A minibinder for a viral L7/L12 domain protein

The surface the binder covered at the outset was a largely helical face of the target, with hydrophobic side chains through its middle and lysines and arginines along one edge. The target was a ribosomal protein L7/L12 C-terminal domain-containing protein from unclassified Caudoviricetes, and the binder had 77 residues and three helices. All structures and binding outcomes here were predicted by computer, not measured.

Target sequence: MSVSRKQIKKAIHRLRVDGKTPNEVIEFIMNKLCENVSKNESQKFQEEYQRAIKVDTSKLSGLMNGVTFNTGNGLLIKRTYNVLCHNFKTLTKTEFPLSYEDTNEMIKVLRDRNRLQAVKLVKINSGLGLRESKDIIDEIFPYV

Starting binder: DDEFEFDLDFEELVEQLVKTIIGSFSISEIIEFLLNIRPFLEYVLESDDEDDEEEDKLINSFLKMLKELFEKKKKKQ

In silico complex, binder last:
């Protein structure tokens, strides 16, 4: 099987027109890989890929240092969101992958104690894997 | 998530690629392939394509990677 330059350019153009993000494309390819292998192999692909993309969420202790919530609405103000972003970058060497608005949406869901939905929101909005999304939620949730 | 609708030509390309690499390559090799695709996608999908020379370089690098994968499969057969 050979893939031509013309096929690649056509595919790129189509993805741009359809508004696809890199995370959506990777997730589509990963899903296709997982459809063609056993459940055990599918789980190994997911785990190995997440380890390889170099977002290391295993050491998030301290993420919430200096992060406080507004006493009136229980959400972050911009200054404390910036502290959270700084802490994340220090701990992981990558940028915090959620906007101010998406972070506060996740916090609202956590205030309703819906951990699973919050993990889904982080995964969707950040493009991180499930484990990384859970690690972030597990560090934030105790302070919400 | 539930709206992963892609163009049919793109879906066919991905399906052919997946069938080519499954069964011939280790999990580690497939992961390395995915790692090489990610920065390529980040450049081509997040830019307005104002630098055709840089895009061509990235496409050439991607095609070289695919050729190496396909040649490796041929040797195993």
């Amino acid at each position: 099987m050979s893939v031509s330059r013309k096929q690649i350019k056509k595919a790129i153009h189509r993805l741009r027109v359809d508004g696809k993000t890199p995370n959506e494309v990777i997730e589509f390819i990963m899903n296709k890989l997982c459809e063609n292998v056993s459940k055990n192999e599918s789980q190994k692909f997911q785990e190995e890929y997440q380890r390889a993309i170099k977002v290391d969420t295993s050491k998030l202790s301290g993420l919430m240092n200096g992060v406080t919530f507004n006493t009136g609405n229980g959400l972050l103000i911009k200054r404390t969101y910036n502290v959270l972003c700084h802490n994340f970058k220090t701990l992981t060497k990558t940028e915090f992958p959620l906007s101010y608005e998406d972070t506060n949406e996740m916090i609202k869901v956590l205030r309703d104690r819906n951990r699973l939905q919050a993990v889904k929101l982080v995964k969707i909005n950040s493009g991180l894997g499930l484990r990384e999304s859970k690690d972030i939620i597990d560090e934030i949730f105790p302070y919400v | 998530d539930d709206e992963f609708e892609f163009d049919l030509d793109f879906e066919e390309l991905v399906e052919q690629l997946v069938k080519t690499i499954i069964g011939s390559f280790s999990i580690s090799e497939i992961i390395e392939f995915l790692l090489n695709i990610r920065p390529f996608l980040e450049y081509v999908l997040e830019s307005d394509d104002e630098d055709d020379e840089e895009e061509d370089k990235l496409i050439n690098s991607f095609l070289k990677m695919l050729k190496e994968l396909f040649e490796k499969k041929k040797k195993k057969q």

Each variant was built on the working design, meaning the best binder up to that point. Changes were always made in the binder, and the residues it contacted are the target's.

The first variant was Ile30Phe/Val44Gln/Glu55Lys. Ile30 had rested on target Leu33 and Phe45, Val44 on Ile12, and Glu55 had formed a salt bridge with Arg16. Between this and the starting design, neither was predicted to be the better binder. Phe30 also reached Met30, and Gln44 kept a backbone hydrogen bond to Arg16, but Lys55 put a like charge beside that arginine. Gains and losses may have cancelled.

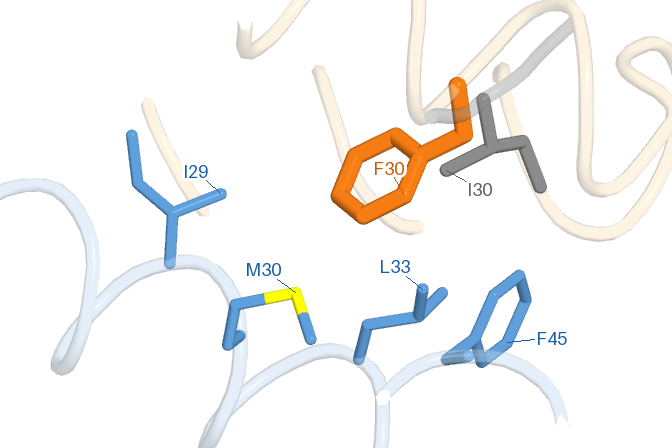
Ile30Phe near target Met30, Leu33 and Phe45, with the old side chain gray, the new one orange and target residues blue. Here and below, any dashes link polar atoms that lie close in one sampled model; the text goes by what most predictions agree on, which may be fewer bonds.

In Val14Tyr/Leu35Ile/Ile59Trp/Phe70Leu, Val14 had lain against target Phe28, Ile29 and Lys32, Leu35 against Ala52 and Ile53, Ile59 against Ile8 and Ile12, and Phe70 against Met1. The modelled interface bound far worse. The binder could not be placed reliably, so I can only suspect that the large rings at 14 and 59 did not fit.

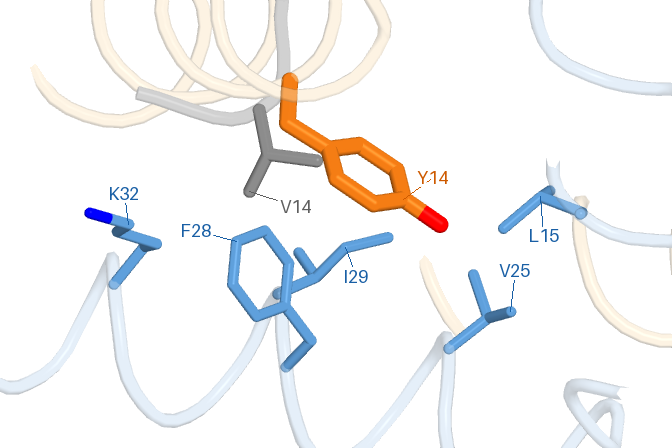
Val14Tyr near target Phe28, Ile29 and Lys32.

Asp9Glu/Gln16Glu/Leu41Arg/Phe70Met altered a salt-bridge partner of target Lys10, both residues touching Met1, and a second-helix leucine seated on Pro22, Val25 and Ile26. Set against the working design, its predicted binding was far inferior. No dependable pose emerged. Pushing a charged arginine into that hydrophobic seat seemed the likeliest cause.

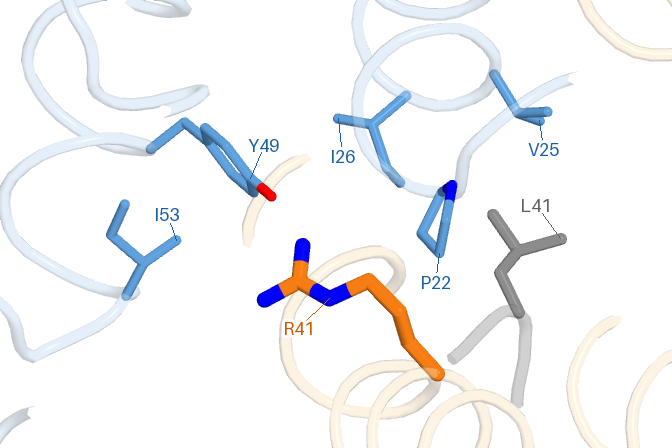
Leu41Arg laid onto the earlier pose, near target Pro22, Val25 and Ile26.

Ile30Val/Glu55Tyr returned to the isoleucine on target Leu33 and Phe45 and the glutamate paired with Arg16. Neither it nor the working design came out ahead in predicted binding. Val30 kept only Phe45, and Tyr55 grazed Lys9 and Ile12, which suggested that this salt bridge was dispensable.

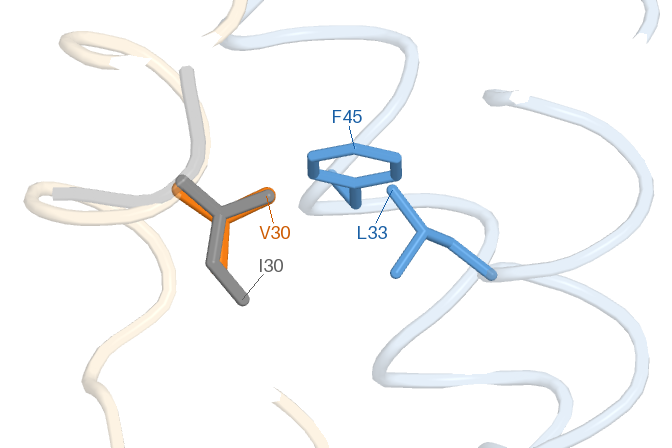
Ile30Val near target Leu33 and Phe45, with the old binder superposed.

Next came Glu5Gln/Gln16Asn/Leu34Trp/Phe70Leu. The backbone at Glu5 had bonded to target Lys20, Gln16 and Phe70 had touched Met1, and Leu34, midway along the second helix, had met Met30 and Tyr49. This interface was predicted to bind worse. Its geometry was uncertain, though tryptophan may have been too bulky for so central a position.

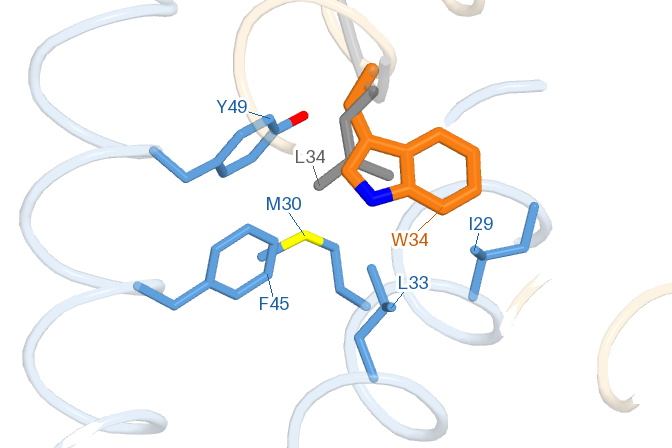
Leu34Trp near target Met30, Leu33 and Tyr49.

Glu5Asp/Leu34Asp/Phe40Asp changed two of those positions again, along with the phenylalanine covering target Ile12. Compared with the working design, its computed binding was much inferior. There was no trustworthy pose to inspect, but burying carboxylates in place of two hydrophobic side chains would probably carry a heavy desolvation cost.

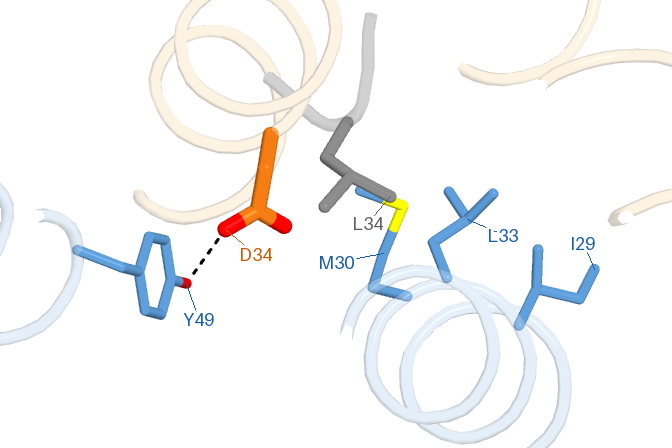
Leu34Asp near target Ile29, Met30 and Tyr49.

In Phe6Tyr/Leu35Ser/Asp49Glu/Glu55Lys, the loop residue Phe6 had nestled among target Leu15, Lys20, Val25 and Phe28, Leu35 had covered Ala52 and Ile53, and both acids had paired with Arg16. Of this variant and the working design, the prediction favored neither. Tyr6 and Glu49 found no lasting partners, and Ser35 only brushed Ala52. New backbone hydrogen bonds from binder Leu45 and Ser47 to Arg16 may have compensated.

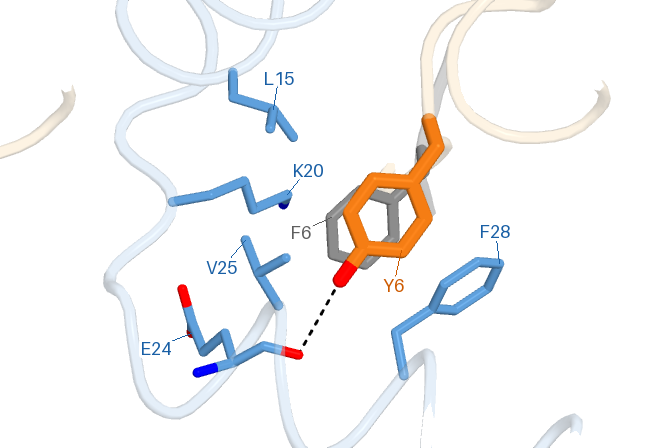
Phe6Tyr near target Leu15, Val25 and Phe28.

Phe6Lys/Thr20Trp/Leu63Glu replaced the same phenylalanine, a threonine grazing target Met1, and a third-helix leucine spanning Val3, Ser4, Arg5 and Ile8. The modelled interface bound about as well as before. Lys6 held no steady contact, Trp20 lay on Met1, and Glu63 retained only Arg5. These edges appeared fairly forgiving.

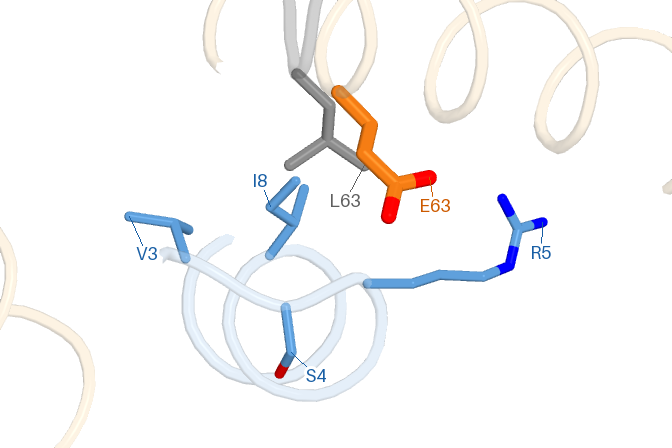
Leu63Glu near target Val3, Arg5 and Ile8.

In Glu32Ser/Asn36Asp/Asn60Asp, the first two residues, both on the second helix, had made no steady contact, while Asn60 had hydrogen-bonded to target Arg5. Against the working design, still the starting sequence, predicted binding was far superior, and all three changes were carried forward. The binder now engaged an additional patch near the target's C-terminus. Ser32 hydrogen-bonded to Lys123 and the backbone of Leu128 and sat against Gly127, while Asp36 formed a salt bridge with Lys123 and bonded to the backbone of Leu130. On the third helix, Asp60 made a salt bridge with Arg5. Short polar side chains are well suited to an exposed loop backbone, and the added patch probably mattered, although no change was tested alone.

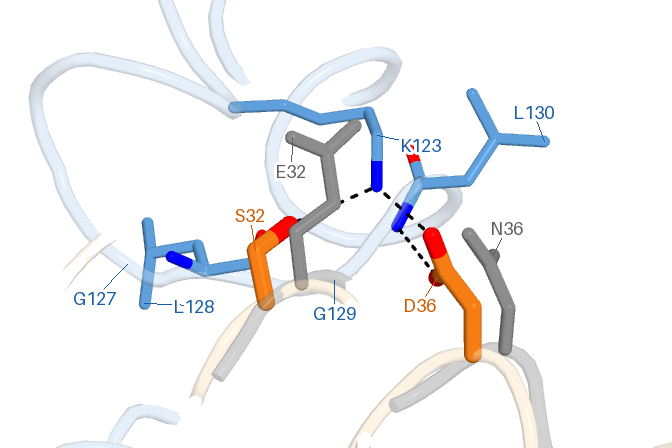
Glu32Ser/Asn36Asp near target Lys123 and Gly127 to Leu130, with the old binder superposed.

Phe6Leu/Ser28Lys/Asp36Asn/Glu55Tyr changed the phenylalanine on target Leu15 and Phe28, a serine skimming Glu48 and residues 123 to 127, and the acids paired with Lys123 and Arg16. The resulting interface was predicted to bind worse. Asn36 kept the bond to Leu130 but lost the salt bridge, and Lys28 approached the like charge of Arg51. Both electrostatic effects may have contributed.

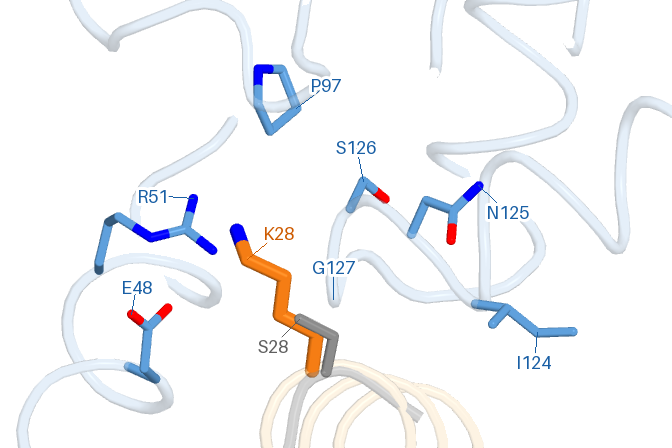
Ser28Lys near target Glu48, Arg51 and Ser126.

Ile37Trp/Leu45Tyr enlarged two second-helix residues, the first resting on target Ile26 and the second on Leu15 and Pro22. Of the two designs, the working design was the better predicted binder. Trp37 moved to Ile29, Tyr45 lay along Gly19 to Pro22, and binder Arg38 lost its hydrogen bonds to Asn23 and Tyr49. The rings may have disturbed the seating of the helix.

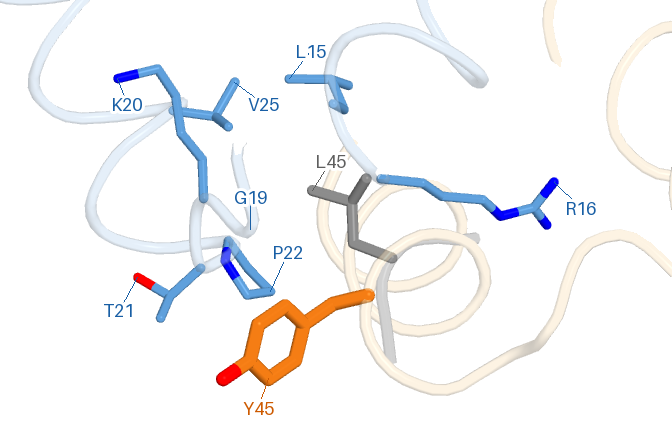
Leu45Tyr near target Leu15 and Gly19 to Pro22.

Ser28Lys/Ser47Glu/Glu55Tyr involved the serine skimming the target's C-terminal patch, a loop serine without a steady partner, and the glutamate on Arg16. In the prediction, the interface bound no differently. This time Lys28 bonded to the backbone of Asn125, and Glu47 made a backbone hydrogen bond to Arg16. Tolerance of Lys28 and Tyr55 here cast suspicion on Asp36Asn in the earlier loss.

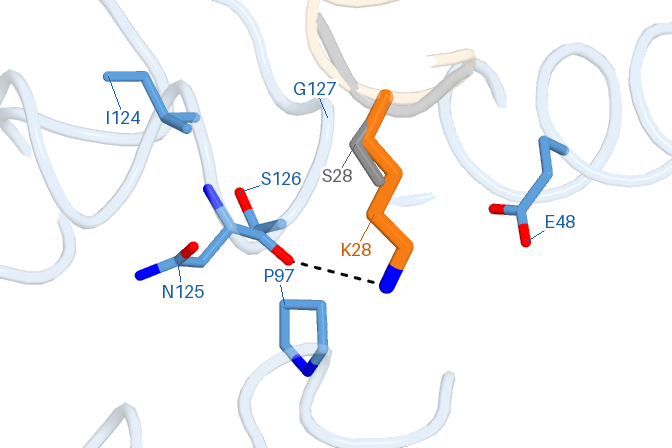
Ser28Lys near target Asn125, Ser126 and Gly127.

Asp36Asn/Leu63Ala neutralized the partner of target Lys123 and shortened the leucine spanning Val3 to Ile8. Beside the working design, its computed binding was far inferior. Asn36 had no stable contact, binder Ser32 lost Lys123 and Gly127, and Ala63 touched only Arg5. Since position 63 had earlier accepted glutamate, the missing charge at 36 was the stronger suspect.

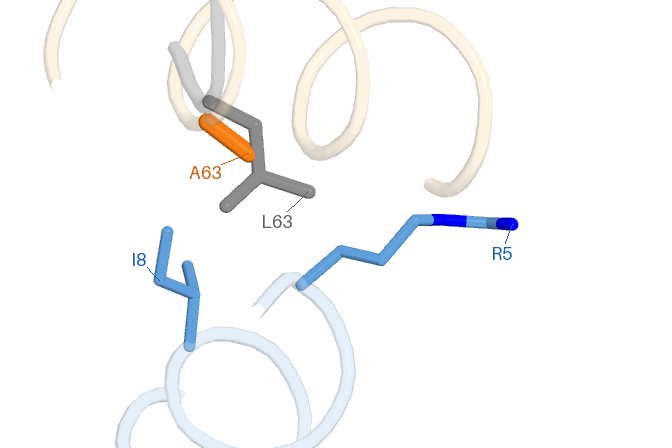
Leu63Ala near target Arg5 and Ile8, with the old binder superposed.

In Lys19Trp/Ser32Trp/Phe70Met, Lys19 had lacked a regular partner, Ser32 had bonded to target Lys123 and Leu128, and Phe70 had by now settled on Val3. The better binder of the pair was predicted to be the working design. Neither tryptophan engaged the target, Met70 touched Met1, and binder Asp36 lost its salt bridge. An indole at 32 probably left the target loop no room to approach.

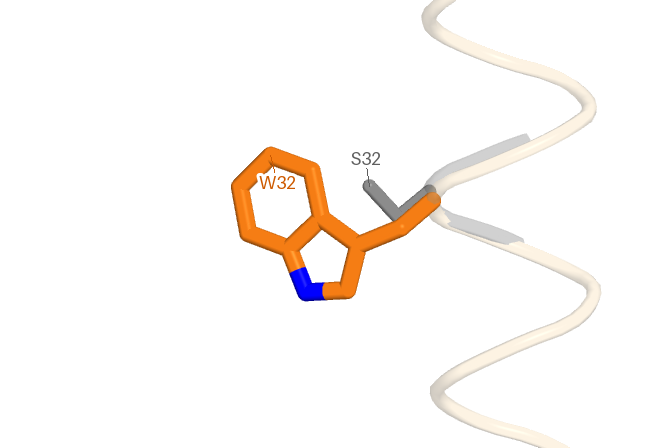
Ser32Trp, with the old binder laid onto the new pose.

Leu13Ile/Thr20Met/Ser28Ala/Ser32Thr changed a leucine on target Val3, two residues lightly touching Met1 and Glu48 respectively, and that same hydrogen-bonding serine. The modelled interface bound worse. Thr32 still lay against Lys123, Gly127 and Leu128, but without serine's hydrogen bonds, perhaps because the added methyl misdirected the hydroxyl. Binder Leu63 also lost Val3 and Ser4.

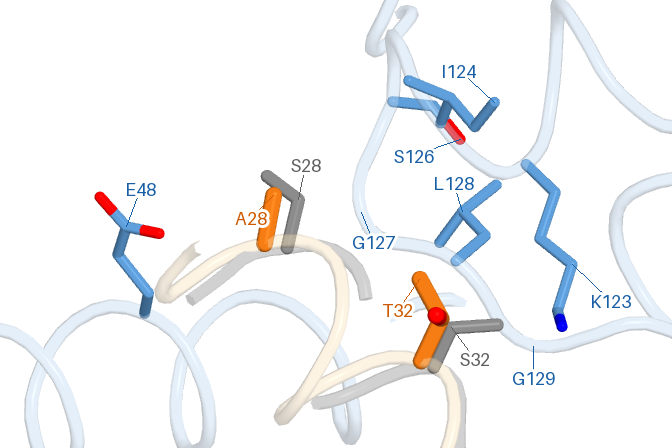
Ser28Ala/Ser32Thr near target Glu48, Lys123, Gly127 and Leu128.

In Ile21Leu/Ile22Val/Ile30Thr/Glu55Tyr, the isoleucines had all gathered around target Leu33, with Ile22 also on Asn36 and Ile30 on Phe45, while Glu55 had paired with Arg16. Set against the working design, its predicted binding was superior, and it took over that role. Leu21 and Thr30 kept the old partners, Val22 moved to Val37, and Tyr55 grazed Lys9 and Ile12. In the binder's loop, Ser47 and Glu50 engaged Arg16, and Glu50 bonded to His13. Tyr55 had appeared before without a gain, so repacking around target Leu33 may have helped, but the contacts did not settle the matter.

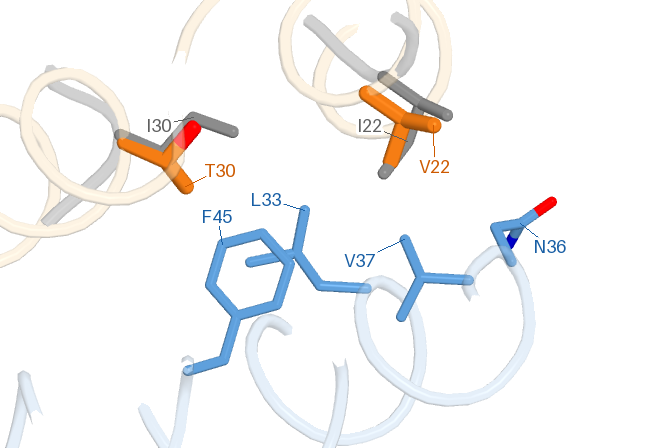
Ile22Val/Ile30Thr near target Leu33, Asn36, Val37 and Phe45.

Phe6Val/Leu34Ile replaced the ring on target Leu15, Lys20 and Phe28 and the leucine then touching Ile29 and Met30. This interface was predicted to bind better, and both changes were kept. Ile34 extended its packing to Ile26 and Leu33, Val6 made a backbone hydrogen bond to Gln7, and binder Asp9 switched from Lys10 to Arg14. Isoleucine plausibly fitted this hydrophobic site as tryptophan and aspartate could not, though the rearranged loop may have shared the credit.

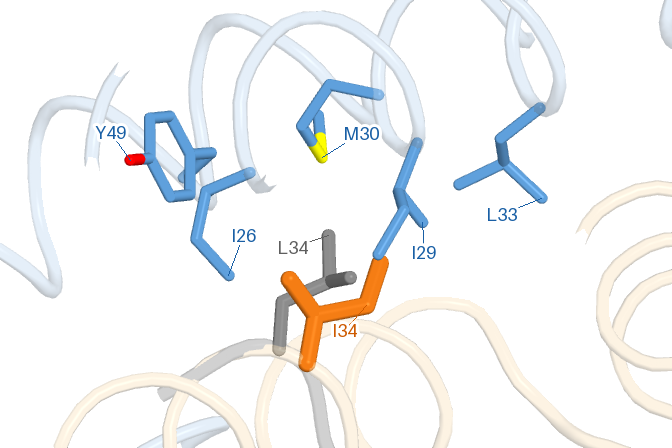
Leu34Ile near target Ile26, Ile29, Met30 and Leu33.

Phe10Gln/Glu42Trp changed a first-helix ring lying on target Leu15, Val25 and Phe28 and a glutamate against Pro22. Relative to the working design, computed binding was far inferior. Gln10 touched only Ala11 and binder Asp9 lost Arg14, while Trp42 stayed on Pro22. Removing the aromatic anchor seemed the more likely cause.

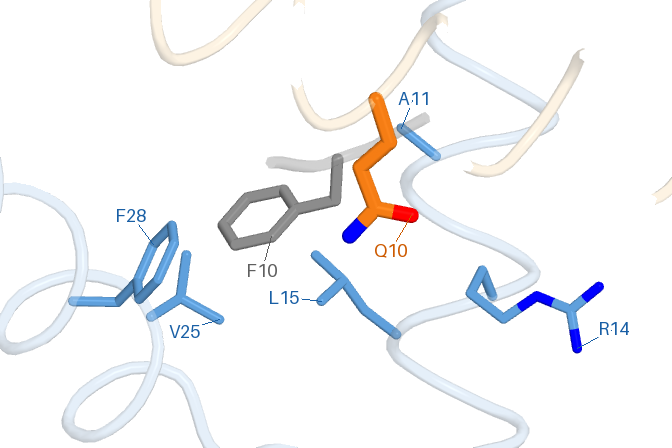
Phe10Gln near target Ala11, Leu15, Val25 and Phe28.

The best design overall therefore carried Phe6Val/Ile21Leu/Ile22Val/Ile30Thr/Glu32Ser/Leu34Ile/Asn36Asp/Glu55Tyr/Asn60Asp. It was predicted to bind far better than the start, with a confidently modelled interface.

Final binder: DDEFEVDLDFEELVEQLVKTLVGSFSISETISFILDIRPFLEYVLESDDEDDEEYDKLIDSFLKMLKELFEKKKKKQ

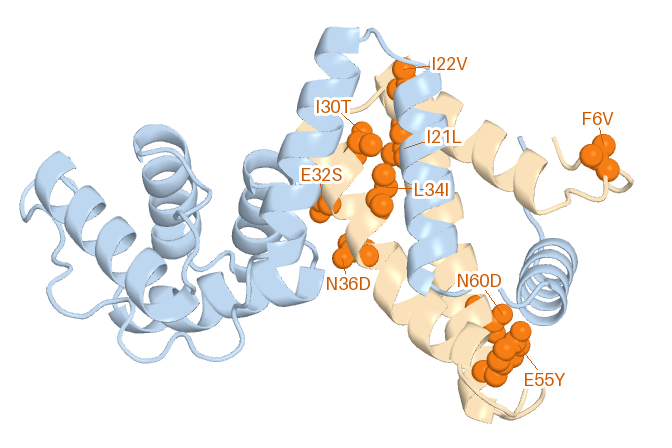
The final complex, with the target pale blue, the binder pale orange and side chains that differ from the start as orange spheres.

Taken together, the predictions favored a closely fitted hydrophobic center with specific polar contacts around it. In the binder, that meant an aromatic ring at 10 over target Leu15, Val25 and Phe28, and moderately sized aliphatic side chains at 14, 34 and 41 along the target helix running from Pro22 past Leu33, with another at 59 on Ile8. They favored a small serine at 32 and a negatively charged aspartate at 36 to hold target Lys123 and the loop backbone beyond it. Acids at binder positions 9, 50, 56 and 60 complemented the target's Arg14, Arg16, Lys9 and Arg5, while binder positions 6, 30 and 55 accepted varied chemistry. With the caution that changes always came in groups, the predictions argued against putting charges into the hydrophobic center, swapping its aliphatic residues for large rings, making position 10 polar, enlarging Ser32 or neutralizing Asp36.